The target is an outer membrane protein from Geothrix, possibly one domain of it.

Target sequence: MTMRSAGLRLPASGLLAAGLLLAGAPGRAQDAATPWSMTVYLQQSWPKQTETNRQIKEVNAALGSSFKTWDDVANLNLGVQAFRDLNPRWKVGLELDYSRGKIDGATTLDTPAGPATLAFEQKYTVYADLLALAQFRPLGGNGRWIPFLQAGIGLAYEKDRTLLTLRNDFLDETLIQVDNSGWFPMFTVGAGVDVYFSHQRTWYAEVGVSYSWARLKHDVAASGALTPGTVRADTDSTGPNAWLGIGRKF

Starting nanobody, numbered sequentially along the chain: EVQLVESGGGLVQPGGSLRLSCAASGRTDGLRYMGWFRQAPGKGRELVASIRLSDDSTYYPDSVEGRFTISRDNAKRMVYLQMNSLRAEDTAVYYCAAFELGSIVDRRFYWGQGTQVTVSS

The predicted pose of the binder on its target:
Amino acid sequence: MTMRSAGLRLPASGLLAAGLLLAGAPGRAQDAATPWSMTVYLQQSWPKQTETNRQIKEVNAALGSSFKTWDDVANLNLGVQAFRDLNPRWKVGLELDYSRGKIDGATTLDTPAGPATLAFEQKYTVYADLLALAQFRPLGGNGRWIPFLQAGIGLAYEKDRTLLTLRNDFLDETLIQVDNSGWFPMFTVGAGVDVYFSHQRTWYAEVGVSYSWARLKHDVAASGALTPGTVRADTDSTGPNAWLGIGRKF
Amino acid sequence: EVQLVESGGGLVQPGGSLRLSCAASGRTDGLRYMGWFRQAPGKGRELVASIRLSDDSTYYPDSVEGRFTISRDNAKRMVYLQMNSLRAEDTAVYYCAAFELGSIVDRRFYWGQGTQVTVSS
């Protein structure tokens, strides 16, 4: 089984700190005309998924199959960040993002009743996060090219299913089914650059890289012919990311 | 180990009926499917009916659907094949089969000795 729980609870002080980060002062002392910004972005992630990928590789070795791992697919997120300028060097905000993904494969096993299809699927129907963010702009917020450093903390949510089936005319077996979901803490650090491309510096393109720590590890119920009972789910979304976005000041 | 013993074969006229029985003995707790196969002279074995032991779901190929019925009696560890509207092409040796799944790589089939069914005028 590829999913495990973190068992970590988000502390109440984390929620209060996120609230304080969002409570920005009015922009009276800086360029108060447009203190808000929003960015829509597309992110590529490279999650570790160490236990998940190890189990798939073991099945591939045992059967001579070539089921994909999470290293073999694009892991894309779509998201929105909203920020408030505190001063020329600092802004704070929120992130909401969403992803889904799937890996699958099939191979043929010989049986006396004819060849059977062994089919594998692991699907994330929802992966989402809600983060409080702080961004530091070491060269200030003025200019065409605005480099920045960024950190965030908050919660992620995952809902996924792992399914392994064996079928031919004689057999129709669900060998393994695991439905997993849960909330877990997430931390990220990153760096990037905003590039303003409109007159009056209203619109910008953004590119960045980050590293996230996020892991859901807990016991979940499993079913199927081969894994009745409880399994330890361990989904490790920890890893580097890269994103590209377009944003606007308000 | 699982042992399967078939009975109920014989000679019957076209349009007639037969009921085959299969007695399962030994360690039957791990069986997941049972079914019937047949083998006509000069042909390979073909599936005739299967039943999933967890919920009694059944499957039949087109050649016998509507004419043959598989059923079981859990208390007696018995599986039956009711064959109606028999045709000459149903003439074959009929084998009981059982399937046990231990792991992805440990898949076991058990076979009976077979029972002859002959349909002739």

All structures and effects on binding described here are computed by a prediction model, and none is measured in a laboratory.

Step 1 mutates the binder's serine 50 to isoleucine. Ser50, in CDR2, lies against target Phe170 and hydrogen-bonds to its backbone. Introduced into this binder, the mutation is a predicted setback for binding, so the starting design stays the reference. Ile50 still touches Phe170, but the bond is gone, the pose shifts, and binder Arg32 leaves target Glu173 and Ala225. A side chain unable to donate a hydrogen bond probably anchors this target loop less well.

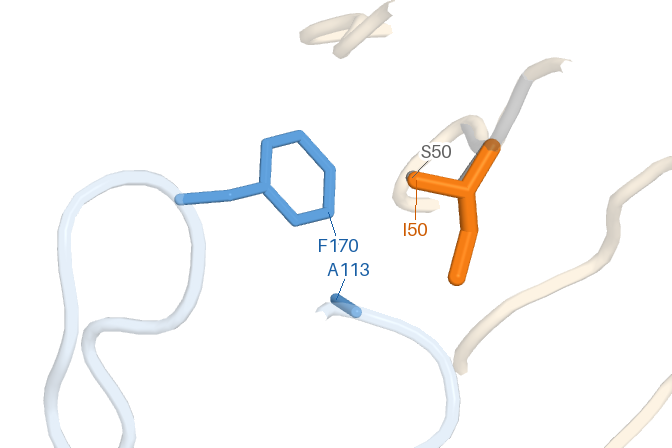
Serine 50 to isoleucine near target Ala113 and Phe170, with the old binder laid onto the new pose, the old side chain gray, the new one orange and target residues blue. Throughout, dashed lines are the polar contacts of just the one model drawn; the text counts only contacts that most of the models share.

Step 2 combines glycine 35 to methionine, arginine 52 to asparagine, glycine 102 to tryptophan and serine 103 to leucine. Arg52 hydrogen-bonds to the backbone of target Asp172, while Gly35 grazes target Phe170 and the CDR3 pair grazes target Leu226. This form of the binder is predicted to grip the target far less tightly and is dropped. No reliable pose emerges; crowding at the three small positions is plausible, but no single mutation can be blamed.

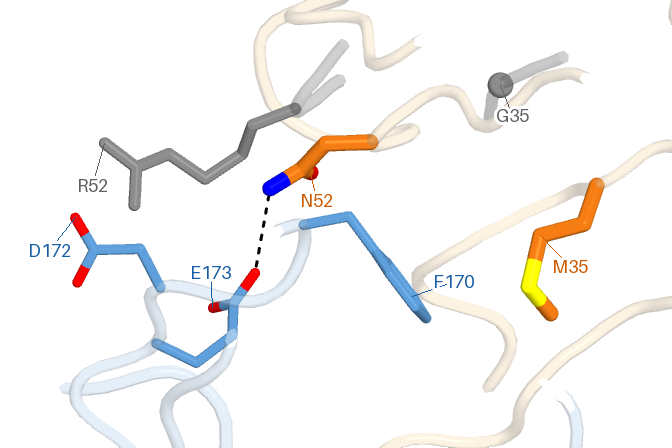
Arginine 52 to asparagine and glycine 35 to methionine, with target Phe170, Asp172 and Glu173.

Step 3 changes leucine 101 to glutamine. Leu101, in CDR3, rests against target Leu226. Taken on its own, the mutation appears in the prediction to disfavor binding strongly, and the reference stands. The model cannot place the variant with confidence. A polar amide is probably a poor partner for this hydrophobic patch.

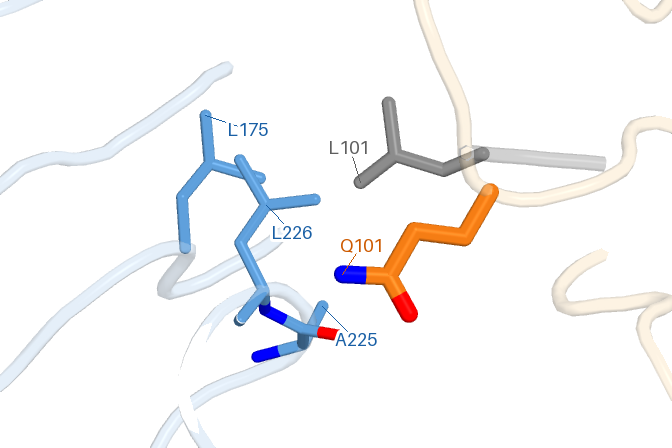
Leucine 101 to glutamine, laid onto the reference pose, with target Leu175, Ala225 and Leu226.

Step 4 changes serine 103 to glycine, where the serine only brushes target Leu226. Our model estimates that this diminishes binding, so it is not kept. Gly103 brushes the same residue, and the contacts do not explain the loss. Glycine may make CDR3 too flexible.

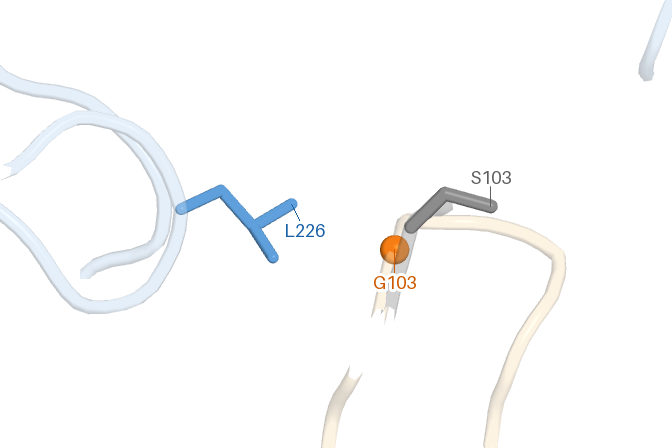
Serine 103 to glycine beside target Leu226.

Step 5 brings together serine 50 to tyrosine, glycine 102 to threonine, serine 103 to arginine and isoleucine 104 to phenylalanine. Ser50 bonds to target Phe170, Gly102 and Ser103 skim target Leu226, and Ile104 sits against target Leu63 and Leu164. Introduced into this binder, the set is a large predicted setback and is discarded. There is no trustworthy pose to inspect. Every replacement is larger, so their combined bulk may not fit.

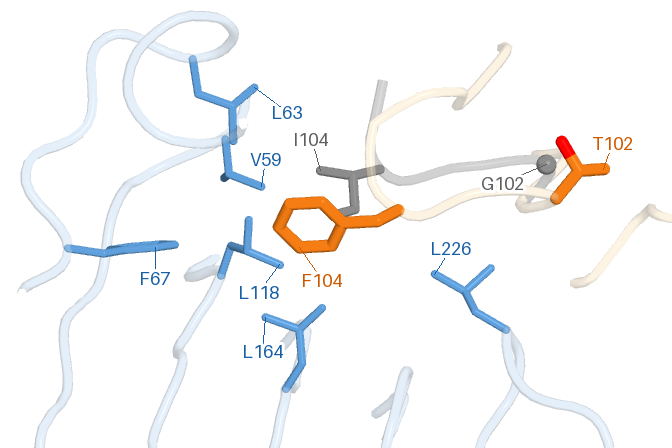
Isoleucine 104 to phenylalanine and glycine 102 to threonine, with target residues including Val59, Leu63, Leu164 and Leu226.

Step 6 changes phenylalanine 109 to tyrosine. This CDR3 ring lies among target Thr111, Pro112, Ala113 and Phe170. The tyrosine form is predicted to grip the target less tightly, and Phe109 stays. Tyr109 loses Ala113 and Phe170, and binder Ser50 loses its backbone bond, although binder Arg52 gains a salt bridge to target Asp172. The added hydroxyl seems ill suited to this largely nonpolar space between two target loops.

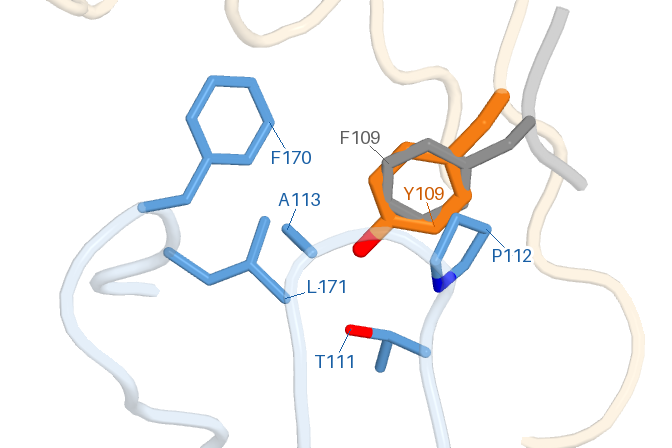
Phenylalanine 109 to tyrosine, with target Thr111, Pro112, Ala113, Phe170 and Leu171.

Step 7 changes tyrosine 59 to histidine in CDR2, where the tyrosine leans on target Asp169. Taken on its own, the mutation appears binding-neutral in the model and is not adopted. His59 hardly reaches Asp169, and binder Tyr33 loses its hydrogen bond to target Glu173. Neither contact seems to contribute much here.

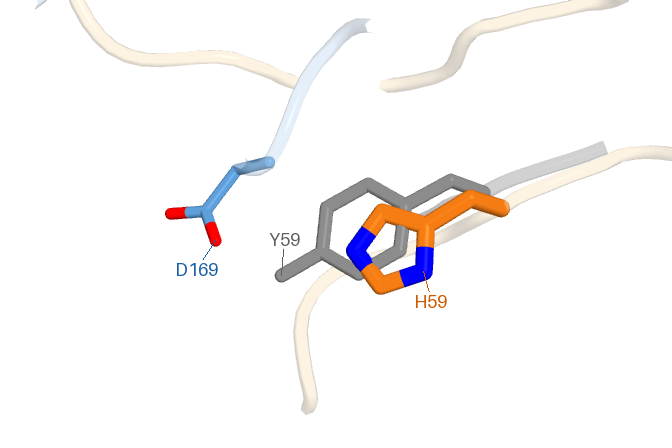
Tyrosine 59 to histidine beside target Asp169.

Step 8 changes serine 50 to tryptophan, again at the hydrogen bond to the backbone of target Phe170. Our model estimates essentially no change in binding, and Ser50 stays. Trp50 keeps both the bond and the packing, while binder Tyr33 and Phe37 lose Phe170 and binder Leu47 loses target Asp169. Tryptophan, like serine and unlike isoleucine, can donate a hydrogen bond, which may matter more than size in this design.

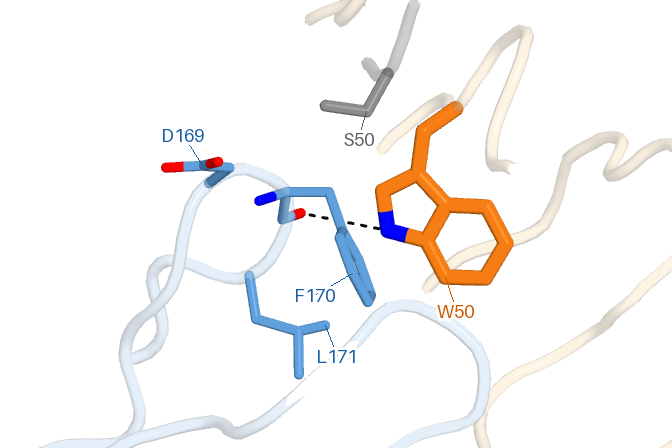
Serine 50 to tryptophan, with target Asp169, Phe170 and Leu171.

Step 9 changes tyrosine 33 to threonine in CDR1. Tyr33 spans target Phe170 through Glu173, hydrogen-bonding to Glu173 and the Asp172 backbone. Introduced into this binder, the mutation is a predicted improvement for binding, and the variant becomes the reference. Thr33 retains only the Phe170 contact, but binder Arg52 now lies against Asp172 and forms a salt bridge with it. Removing the ring may let this charge pair close up, outweighing the lost contacts.

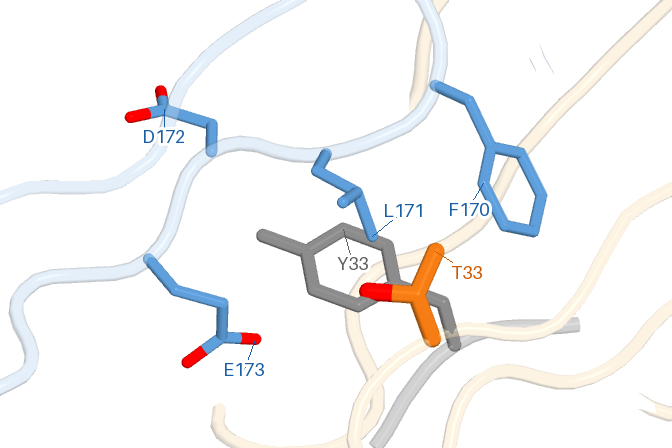
Tyrosine 33 to threonine, with target Phe170, Leu171, Asp172 and Glu173.

Step 10 combines arginine 32 to leucine, threonine 33 to leucine, leucine 101 to isoleucine and serine 103 to leucine. Arg32 touches target Ala225 and forms a salt bridge with Glu173, and Thr33 meets target Phe170. Leu101 contacts target Leu175 and Leu226, the latter also grazed by Ser103. This form is predicted to grip much less tightly and is set aside. Its placement is uncertain, though stripping polar groups from beside an acidic loop could contribute.

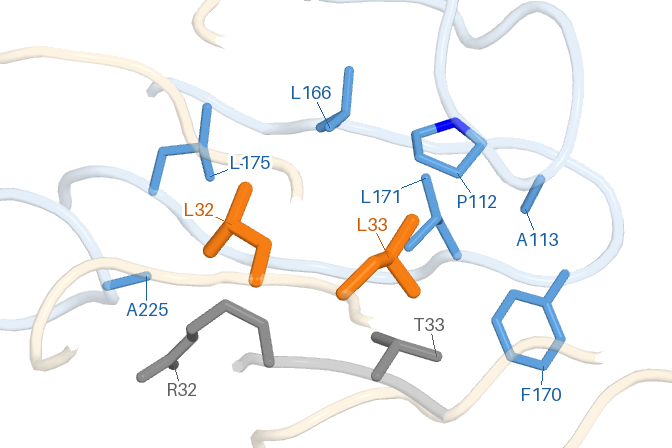
Threonine 33 to leucine and arginine 32 to leucine, with target residues including Phe170, Leu171, Leu175 and Ala225.

Step 11 combines glycine 35 to leucine, serine 50 to lysine, arginine 52 to glutamine and valine 105 to proline. Gly35 is at the edge of target Phe170, Ser50 rests on it, Arg52 pairs with target Asp172, and Val105 touches target Ala62. Taken together, these appear in the prediction to disfavor binding heavily, and the reference holds. No dependable complex results. Glutamine cannot form the salt bridge, but the other mutations could matter as much.

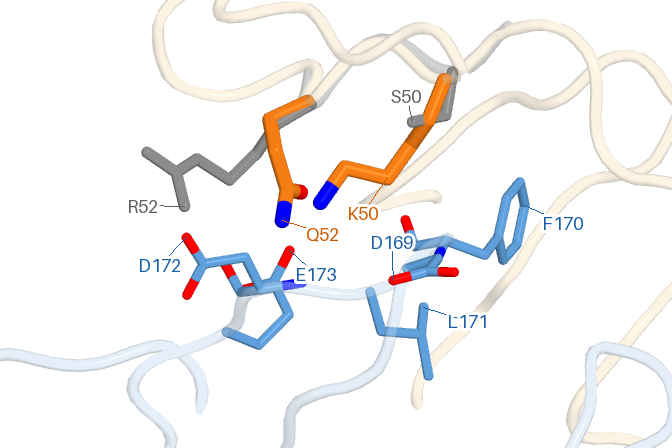
Serine 50 to lysine and arginine 52 to glutamine, laid onto the reference pose, with target Asp169 through Glu173.

Step 12 changes arginine 107 to methionine in CDR3, where the arginine lies along target Leu109. Our model estimates that binding stays about the same, so the reference is unchanged. Met107 contacts target Leu166 instead, and binder Ser50 gains a bond to the backbone of target Asp169. The position seems to need no charge, perhaps because either side chain can lay its carbons against a leucine.

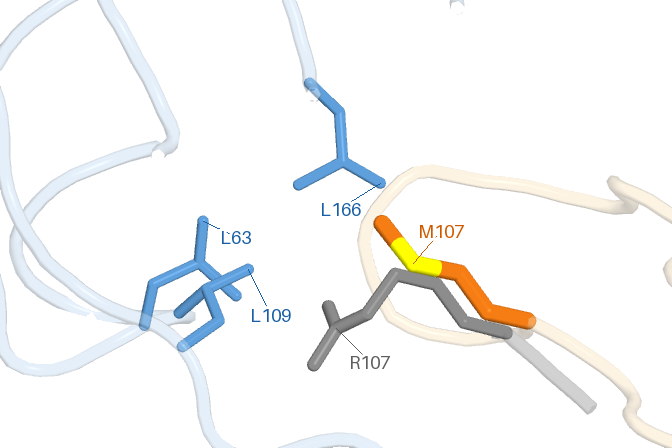
Arginine 107 to methionine, with target Leu63, Leu109 and Leu166.

Step 13 combines tyrosine 59 to lysine, leucine 101 to proline, glycine 102 to glutamate and arginine 107 to methionine. On the target, Tyr59 touches Asp169, Leu101 touches Leu175 and Leu226, Gly102 skims Leu226, and Arg107 meets Leu109. Introduced into this binder, the set is a predicted improvement, and all four mutations enter the reference. Lys59 hydrogen-bonds to the backbone of target Asn168, Asp169 and Leu171, as suits an amine facing carbonyl oxygens. Pro101 keeps the leucine contacts, Glu102 stays peripheral, and Met107 reaches target Leu166 and Leu175. The lysine is an appealing explanation, but it is not isolated, and only the methionine has been tried alone, with a neutral result.

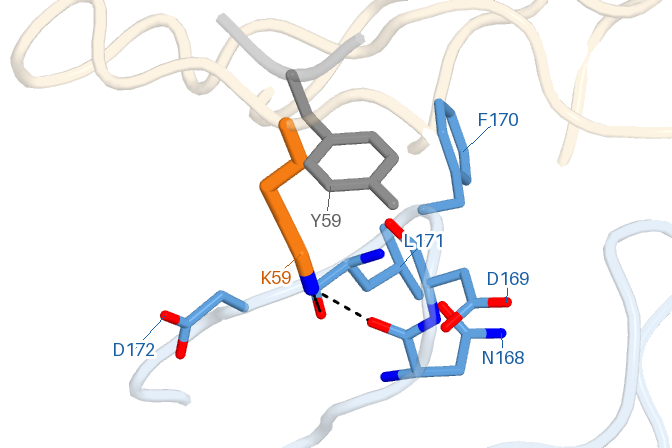
Tyrosine 59 to lysine, with target Asn168 through Asp172.

Step 14 changes proline 101 to lysine, where the proline sits against target Leu175 and Leu226. The lysine form is predicted to grip far less tightly, so Pro101 stays. Lys101 touches the same leucines, but binder Lys59 loses its bond to target Asp169, and binder Arg52 and Phe99 lose target Glu173. As with glutamine, the likely cost is a polar group on a greasy surface.

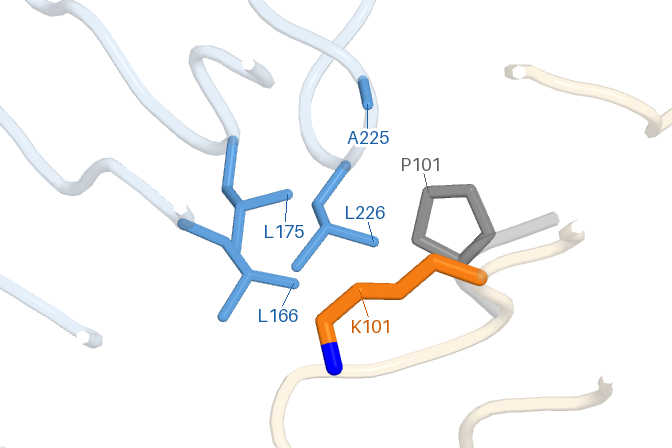
Proline 101 to lysine, with target Leu166, Leu175, Ala225 and Leu226.

Step 15 changes glutamate 102 to aspartate, at a residue that only grazes target Leu226. Taken on its own, this appears binding-neutral in the model, and Glu102 is retained. Asp102 is equally peripheral, while binder Met107 picks up target Leu109. With so little contact, the length of the acid probably hardly matters.

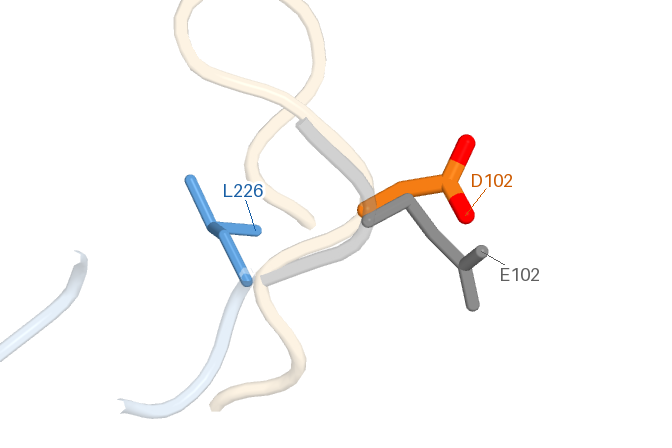
Glutamate 102 to aspartate beside target Leu226.

Step 16 combines arginine 32 to glutamate, threonine 33 to serine, arginine 52 to threonine and isoleucine 104 to phenylalanine. On the target, Arg32 touches Ala225, Thr33 meets Phe170 and Leu171 and bonds to Glu173, Arg52 pairs with Asp172, and Ile104 contacts Val59 and Leu164. Our model estimates that the set greatly diminishes binding, and it is rejected. Glu32 puts a negative charge near Glu173, Ser33 keeps only its hydrogen bond, and Thr52 scarcely reaches Asp172. Phe104 adds target Leu63 and Leu226, but repulsion and the lost salt bridge plausibly outweigh that packing.

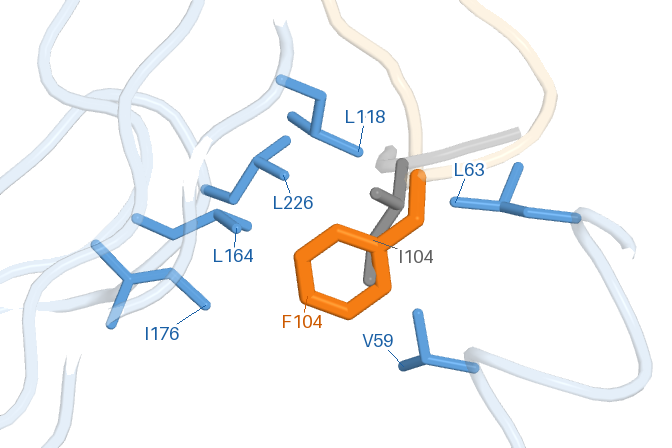
Isoleucine 104 to phenylalanine, with target residues including Val59, Leu63, Leu164 and Leu226.

Step 17 combines glycine 35 to lysine, phenylalanine 99 to isoleucine, isoleucine 104 to histidine and phenylalanine 109 to tyrosine. On the target, Gly35 brushes Phe170, Phe99 contacts Leu166, Leu171 and Glu173, Ile104 meets Val59 and Leu164, and Phe109 touches Thr111 through Ala113, Phe170 and Leu171. Introduced into this binder, the set is a major predicted setback and is not kept. The model finds no convincing arrangement. Tyr109 has already fared worse alone, and further polar groups at nonpolar sites may add to the damage.

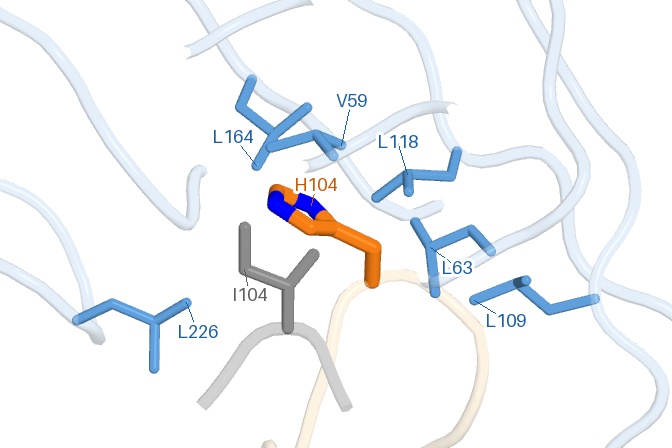
Isoleucine 104 to histidine, laid onto the reference pose, with target residues including Val59, Leu63, Leu164 and Leu226.

The best design overall is the reference from step 13, carrying Thr33, Lys59, Pro101, Glu102 and Met107. It has a confidently modelled interface and is predicted to bind far better than the start.

Final sequence: EVQLVESGGGLVQPGGSLRLSCAASGRTDGLRTMGWFRQAPGKGRELVASIRLSDDSTKYPDSVEGRFTISRDNAKRMVYLQMNSLRAEDTAVYYCAAFEPESIVDMRFYWGQGTQVTVSS

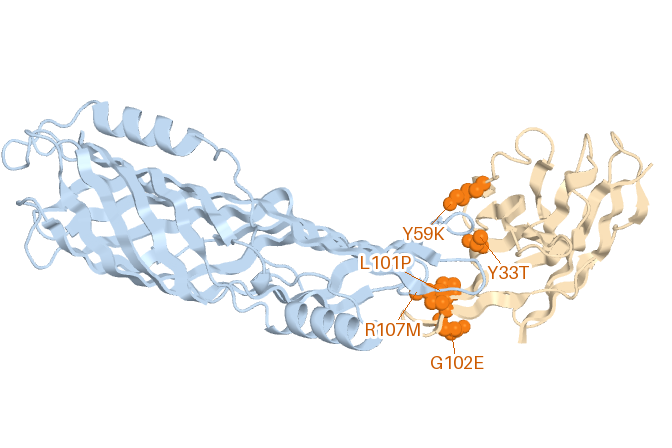
The whole final complex, with the target pale blue, the binder pale orange and side chains that differ from the start as orange spheres.

For this target, the predictions favor a binder that holds the loop around Phe170 with both packing and polar bonds. Binder Phe37, Leu47 and Phe109 surround that ring, and Phe109 and Trp111 cover target Pro112 and Ala113. The loop's backbone and acidic side chains suit donors and positive charges on the binder: Arg52 at target Asp172, Lys59 at the backbone, and a donor such as serine at position 50. Position 33 does better with threonine than with tyrosine.

The target's leucine-rich surface, including Leu164, Leu166, Leu175 and Leu226, is best met in these predictions by nonpolar CDR3 residues: Phe99, proline or leucine at 101, and Ile104. Position 107 accepts arginine or methionine, and 102 accepts either acid. The single mutations argue against glutamine or lysine at 101, tyrosine at 109, isoleucine at 50 and glycine at 103. Enlarging Gly35, replacing Arg52 and putting an acid at 32 also look risky, though these appear only in combinations.